# Mutating a nanobody against L-asparaginase/GlutRNAGln amidotransferase subunit D

A phenylalanine on a surface loop offers a binder something distinctive: a broad, oily ring within easy reach. One sits at the site explored here, on L-asparaginase/GlutRNAGln amidotransferase subunit D from Campylobacterales.

The target sequence, possibly a single domain of the protein: MKILFINTGGTFNKIYNKINGKLVVPKSDEVLKKVLNSTGGNFESEIVGTIYKDSLEMTEEDREKIFDILLDTDTKNVVIIHGTDTIKETAEYLSDKIFGKRIVLVGAMKPILFDSIDGSLNLGVALGFLQSEPFDGIYISMSGLVSPFNKIEKDRKAGIFKSI

The starting binder, a 122-residue nanobody: EVQLQASGGGFVQPGGSLRLSCAASGSIANIDMIGWFRQAPGKEREFVSAILLGIKTLSYYADSVKGRFTISRDNSKNTVYLQMNSLRAEDTATYYCAPIEFDSGSSSYDYWGQGTQVTVSS

Here is the predicted structure of the unmutated complex.
Amino acid sequence: MKILFINTGGTFNKIYNKINGKLVVPKSDEVLKKVLNSTGGNFESEIVGTIYKDSLEMTEEDREKIFDILLDTDTKNVVIIHGTDTIKETAEYLSDKIFGKRIVLVGAMKPILFDSIDGSLNLGVALGFLQSEPFDGIYISMSGLVSPFNKIEKDRKAGIFKSI
Amino acid sequence: EVQLQASGGGFVQPGGSLRLSCAASGSIANIDMIGWFRQAPGKEREFVSAILLGIKTLSYYADSVKGRFTISRDNSKNTVYLQMNSLRAEDTATYYCAPIEFDSGSSSYDYWGQGTQVTVSS
Repeated sequence: MKILFINTGGTFNKIYNKINGKLVVPKSDEVLKKVLNSTGGNFESEIVGTIYKDSLEMTEEDREKIFDILLDTDTKNVVIIHGTDTIKETAEYLSDKIFGKRIVLVGAMKPILFDSIDGSLNLGVALGFLQSEPFDGIYISMSGLVSPFNKIEKDRKAGIFKSI
Repeated sequence: EVQLQASGGGFVQPGGSLRLSCAASGSIANIDMIGWFRQAPGKEREFVSAILLGIKTLSYYADSVKGRFTISRDNSKNTVYLQMNSLRAEDTATYYCAPIEFDSGSSSYDYWGQGTQVTVSS
């Protein structure tokens, strides 16, 4: 099974800048590569990094970059690493433009480098889900759930995603 | 919104020690990290130290204070401490504590509150 990983940023990727005391999204795919190294190369994978922002800072032009990458590949199984705040907006944007693919958007509530459990679990669930050869569509993998993008949402008070 | 209040500053001789406290006015359940920052007169505010308020403890230090300062927390009191040892004249500043949130889109430092003055002089 071949998987295309589109790395867009978000909390999953954040590192701590000790100069200014702020969390930043680096222009780097190294955090995602670190998590994927634990698979021991059992998947054929390609990583395309783009945007490198918190999802609240993303524009429609940024979402067009994701769309363009999806048009340029013949890979059916796609994972998009994405910030949690507008993850559904990106899923909705793609849902009426991209067909014939299995796309799972994955984020994290905590930076991998601070707490690898949350984001690694979300990614692992996405990988297992794609191996089951699901129907084509757009899904979100968060908080131990994987669901069609329109049947899951962020519960900001609980700090997790829940079914709707 | 939870407010953080820094306290414990004072006058100390070079080589001395102080312990600063950062106490929350309410629940810190939604605060991901707490950071210490300082500002000397006529200078920009600079990072000192930060601590993760999650399951595991991660602590960060500016190079200028590493080995001399220790950040810690007491979850039962909703308080973070900065133990400052081997103090030097250049540590003289107003010290602030502020929340650092993982999921901030643009800024995690909207409120700085009052600070606590640390003066290191012979």

Numbering runs sequentially along each chain and follows no antibody scheme. All structures and binding effects here are computed and would need confirming by experiment. Each mutant of the nanobody is compared with the parent, the best design so far.

## I100Q

I100, in the binder's third binding loop (CDR3), rests against target Y16 and L23. In what direction, if any, does I100Q move predicted binding? Upward, and this mutant becomes the parent.

Glutamine keeps only the L23 contact, and binder M33 now reaches that leucine too. A flexible, polar-tipped side chain may suit a spot so near the target's backbone.

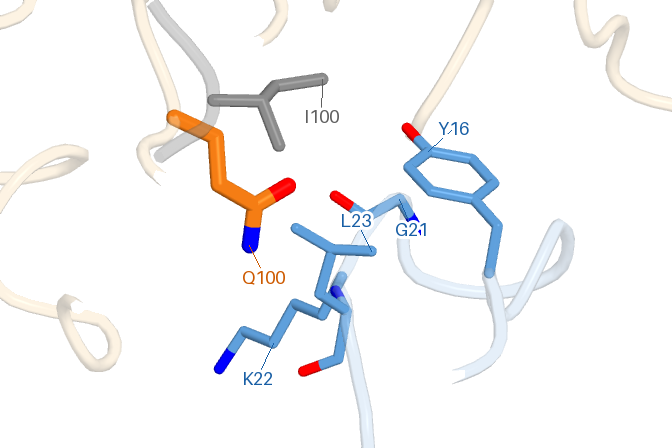
I100Q, with the old side chain gray, the new one orange, and target Y16, G21, K22 and L23 blue. The close-ups each come from a single predicted structure, whose polar contacts are dashed; the text follows the consensus of the predictions, so the two can differ.

## Q100H

The binder's new Q100 leans on target L23. Does Q100H help or harm binding? It harms it, in the prediction, so glutamine stays.

Histidine still touches L23, but binder F102 loses its backbone hydrogen bond to target K14. The stiffer ring may nudge the loop out of position.

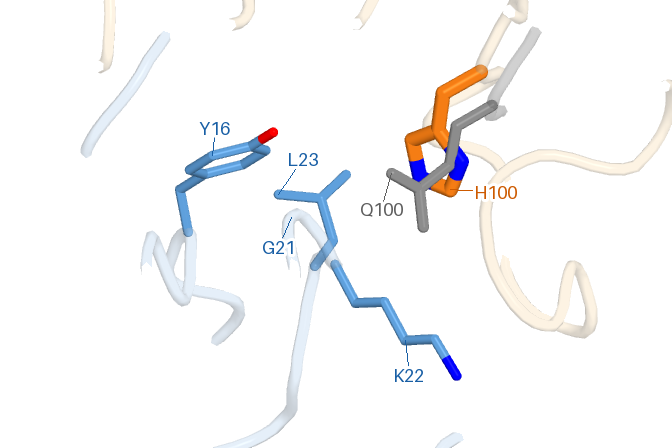
Q100H beside target Y16, G21, K22 and L23.

## M33I and L52V

M33 in CDR1 touches target Y16, L23 and F114, the loop phenylalanine, which L52 in CDR2 also meets. How do M33I and L52V change the interaction? They are predicted to strengthen it, and both carry forward.

I33 keeps target Y16 and L23, V52 keeps F114, and binder F102 lets go of L23. Compact, branched side chains may fit with less strain, though neither mutation can be credited alone.

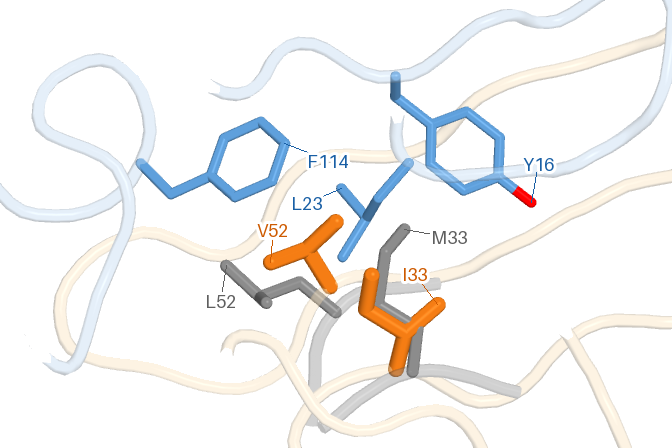
M33I and L52V with target Y16, L23 and F114.

## D103S

D103 in CDR3 hydrogen-bonds to target T11 and T84 and forms a salt bridge with K154, but lies near the negative D85. If we make D103S, do we lose affinity? No, predicted affinity is about the same, and the parent stays.

Serine only grazes target T11, K14 and D85. Relief from charge repulsion may offset the lost bonds.

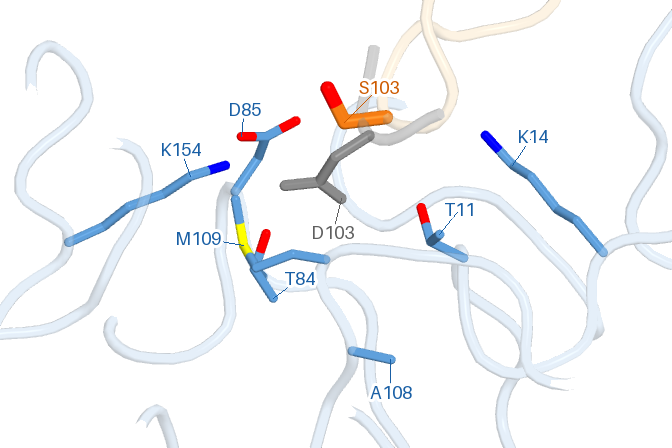
D103S among target T11, T84, D85 and K154.

## G105P and S107G

In CDR3, G105 skims target D54, L56 and D85, while S107 brushes K22. What do G105P and S107G do for binding? Essentially nothing in the model, so neither is kept.

Proline settles against target L56 and E57, and G107 stays marginal. Binder D103 loses its hydrogen bond to target T84, perhaps cancelling the gain.

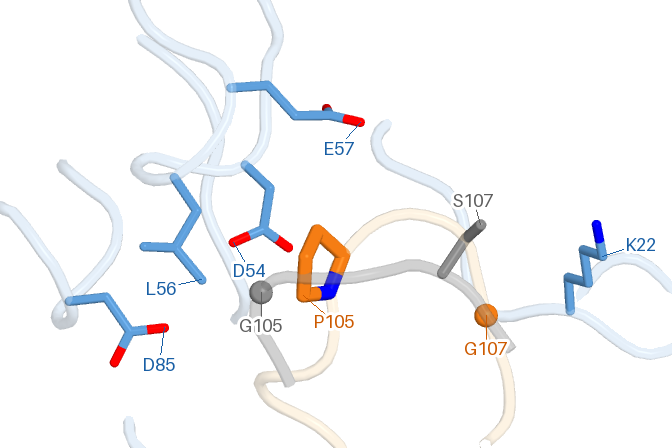
G105P and S107G near target K22, L56 and E57.

## D103F

Binder D103 still has its polar partners, target T11, T84 and K154. Which way, if any, does D103F move binding? Downward, by the prediction, and aspartate remains.

Phenylalanine lies against target M109 but makes none of those bonds. Since serine gives them up harmlessly, the likelier problem is a bulky, oily ring in polar surroundings.

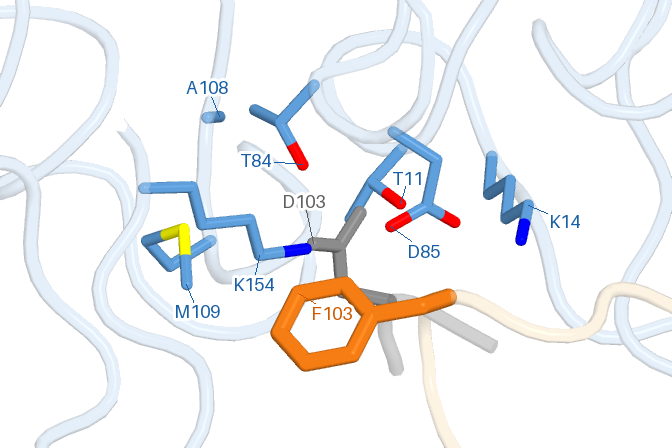
D103F among target T84, D85, M109 and K154.

## L58I, G105P and S107G

L58 in CDR2 contacts target F114, while binder G105 and S107 hardly reach the target. Do L58I, G105P and S107G help or harm? Neither, really: predicted binding holds level and the parent is unchanged.

I58 keeps F114, P105 meets target L56 and E57, and G107 gains a backbone hydrogen bond with target L23. Binder D103 again loses target T84. The pair was already neutral, so L58I appears tolerated.

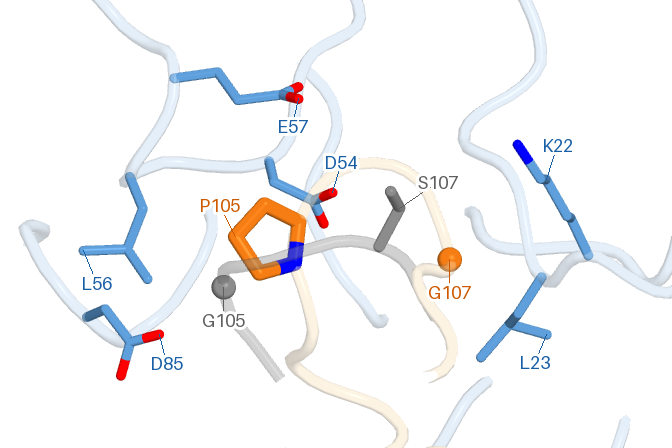
G105P and S107G in this mutant, with target K22, L23, L56 and E57.

## I33F

Binder I33 nestles against target Y16 and L23. How does I33F change the interaction? It is predicted to weaken it greatly, so isoleucine stays.

The ring touches the same residues, and binder I55 and F102 gain contacts. However, binder Q100 leaves target L23, and binder D103 and Y109 lose hydrogen bonds to target T84 and G21. The extra bulk probably displaces CDR3.

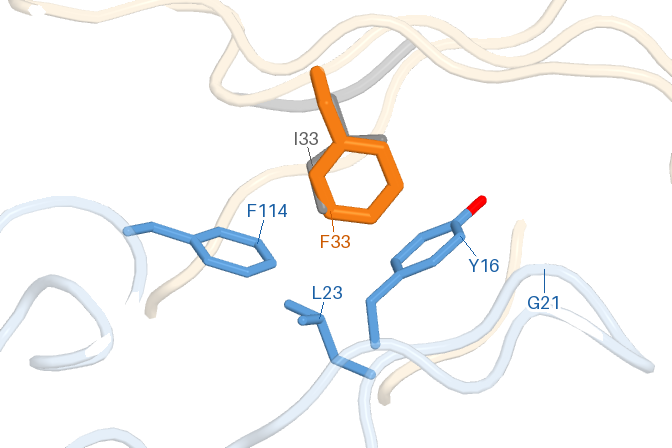
I33F with target Y16, G21, L23 and F114.

## A50I and F102R

A50 in CDR2 sits against target Y16. F102 in CDR3 contacts target K110, P111 and F114, and its backbone hydrogen-bonds to T11 and K14. If we make A50I and F102R, do we lose affinity? Yes, predicted affinity falls sharply, and both are dropped.

The mutant cannot be placed reliably on the target, leaving no contacts to interpret. Crowding at Y16 and a positive charge near K110 are both plausible causes.

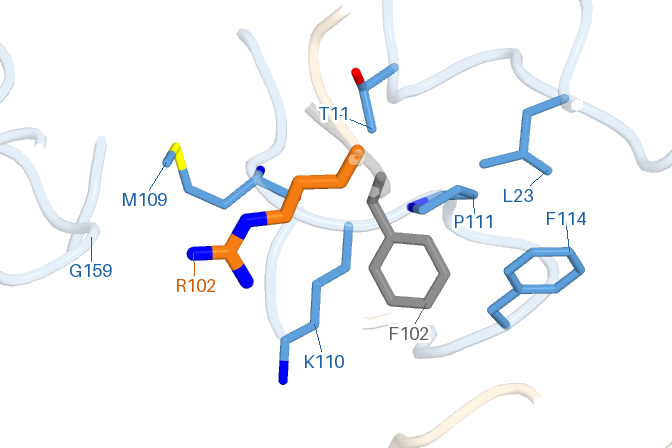
F102R with target K110, P111 and F114.

## F102G and S108W

The ring of binder F102 covers target K110, P111 and F114, while S108 in CDR3 just reaches K22. What do F102G and S108W do to binding? They impair it in the model, and the parent stands.

Glycine retains the backbone bonds but loses the packing, and binder L58 leaves F114. W108 meets target G21 and K22, and binder D32 forms a salt bridge with K110. These gains apparently cannot replace the ring.

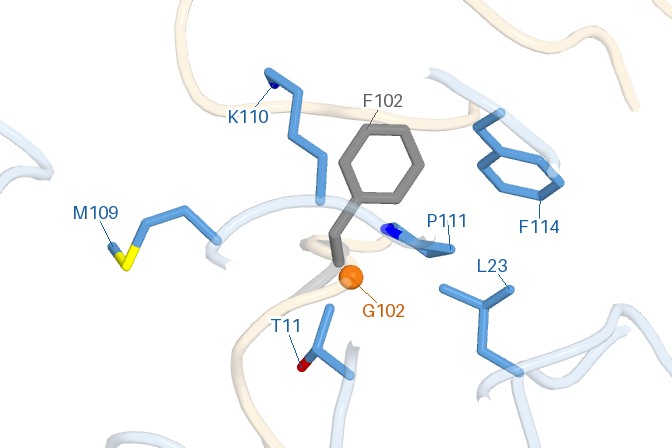
F102G with target T11, K110, P111 and F114.

## S106R

S106 in CDR3 has no lasting contact with the target. In what direction does S106R move binding? Predicted binding stays put, as does the parent.

Arginine finds no steady partner either, probably facing solvent. Binder Q100 gains a hydrogen bond to the backbone of target G21, without evident benefit.

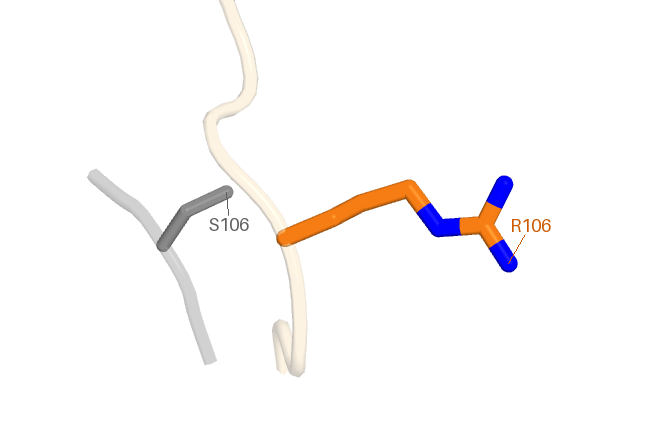
S106R, with the old binder overlaid on the new pose and no target residue near enough to draw.

## A50Y and Q100I

Binder A50 and Q100 touch target Y16 and L23, respectively. Do A50Y and Q100I help or harm? They harm predicted binding severely and are discarded.

No dependable binding pose emerges. The starting design accommodates I100, so suspicion falls on the large tyrosine crowding Y16, although A50Y is not tested alone.

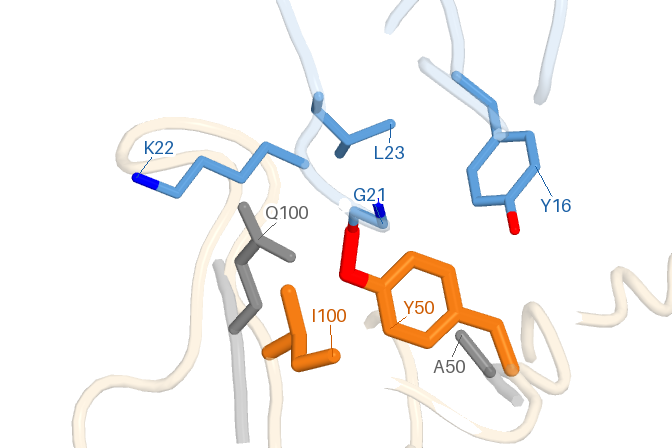
A50Y and Q100I with target Y16, G21, K22 and L23.

## Q100Y and F102M

Binder Q100 adjoins target L23, and F102 supplies both ring packing and backbone hydrogen bonds. How do Q100Y and F102M change the interaction? They are expected to weaken it greatly, and neither is kept.

Y100 holds L23, and M102 touches target L23, K110, P111 and F114, but its backbone bonds disappear. Binder I33 and F37 also lose target L23 and G21. As with histidine, a ring at position 100 may shift the loop, though methionine could share the blame.

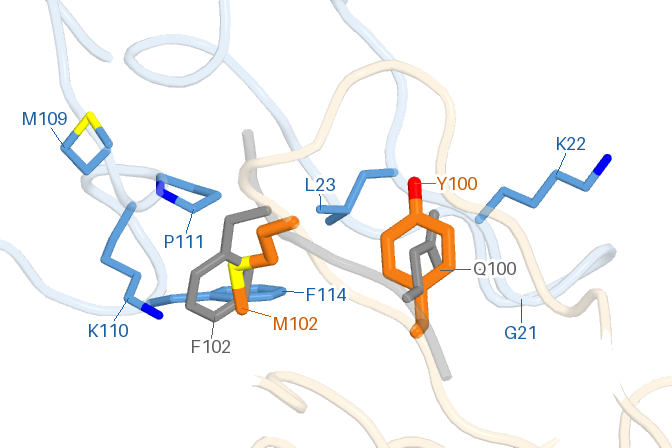
Q100Y and F102M with target L23, K110, P111 and F114.

## L58W, S106K and Y109W

Binder L58 touches target F114, S106 has no steady partner, and Y109 in CDR3 hydrogen-bonds to target Y16 and the G21 backbone. If we make L58W, S106K and Y109W, do we lose affinity? No, we are predicted to gain it, and all three join the parent.

Neither K106 nor W109 holds a stable contact. W58 lies against F114, and binder I55 gains a backbone-to-backbone hydrogen bond with that residue. This suggests the broad tryptophan helps seat CDR2, but its effect is not isolated.

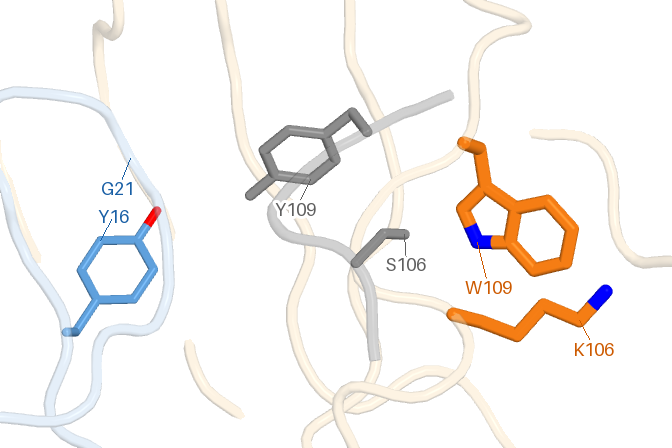
Y109W and S106K with target Y16 and G21.

## W58I, E101N and S104A

Binder W58 rests on target F114. In CDR3, E101 grazes target L23, and S104 skims K14 and D54. What do W58I, E101N and S104A do to binding? They impair it in the prediction, so the parent stays.

N101 and A104 remain peripheral, and I58 still reaches F114. But binder I55 loses its bond to F114 and its contact with target D115, while binder D103 leaves target M109. This fits a supporting role for tryptophan without proving it.

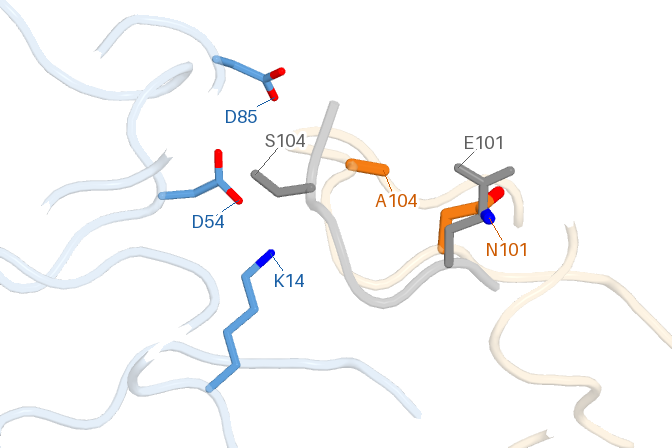
S104A and E101N with target K14, D54 and D85.

## What the predictions favor

The best design carries M33I, L52V, L58W, I100Q, S106K and Y109W. It is predicted to bind far better than the start, with a confidently modelled interface.

Its sequence: EVQLQASGGGFVQPGGSLRLSCAASGSIANIDIIGWFRQAPGKEREFVSAIVLGIKTWSYYADSVKGRFTISRDNSKNTVYLQMNSLRAEDTATYYCAPQEFDSGKSSWDYWGQGTQVTVSS

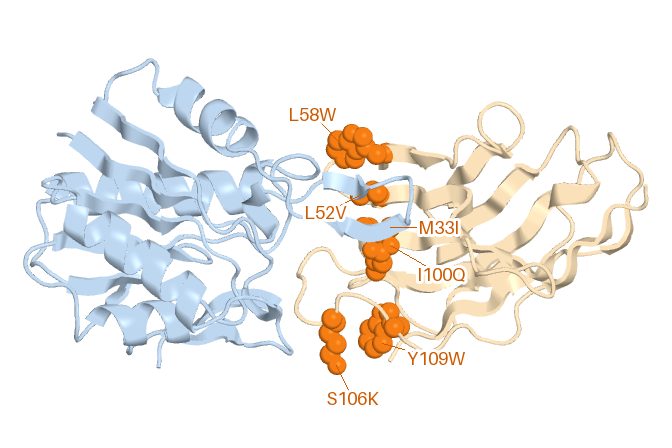
The final complex, with the target pale blue, the binder pale orange and the changed side chains as orange spheres.

The predictions favor hydrophobic cover for two target rings. Target F114 is surrounded by binder V52, W58, Y60 and F102, with a backbone bond from I55. Target Y16 meets binder I33, A50 and the framework aromatics F47 and Y60.

On the binder, they favor a compact branched residue at 33, a small one at 50, glutamine at 100, phenylalanine with intact backbone bonds at 102, and probably tryptophan at 58. Position 103 accepts aspartate or serine, and 105 to 107 tolerate the changes tried.

The predictions argue against rings at 33, 100 and 103 and, less certainly because those mutations come in pairs, against enlarging A50 or replacing F102.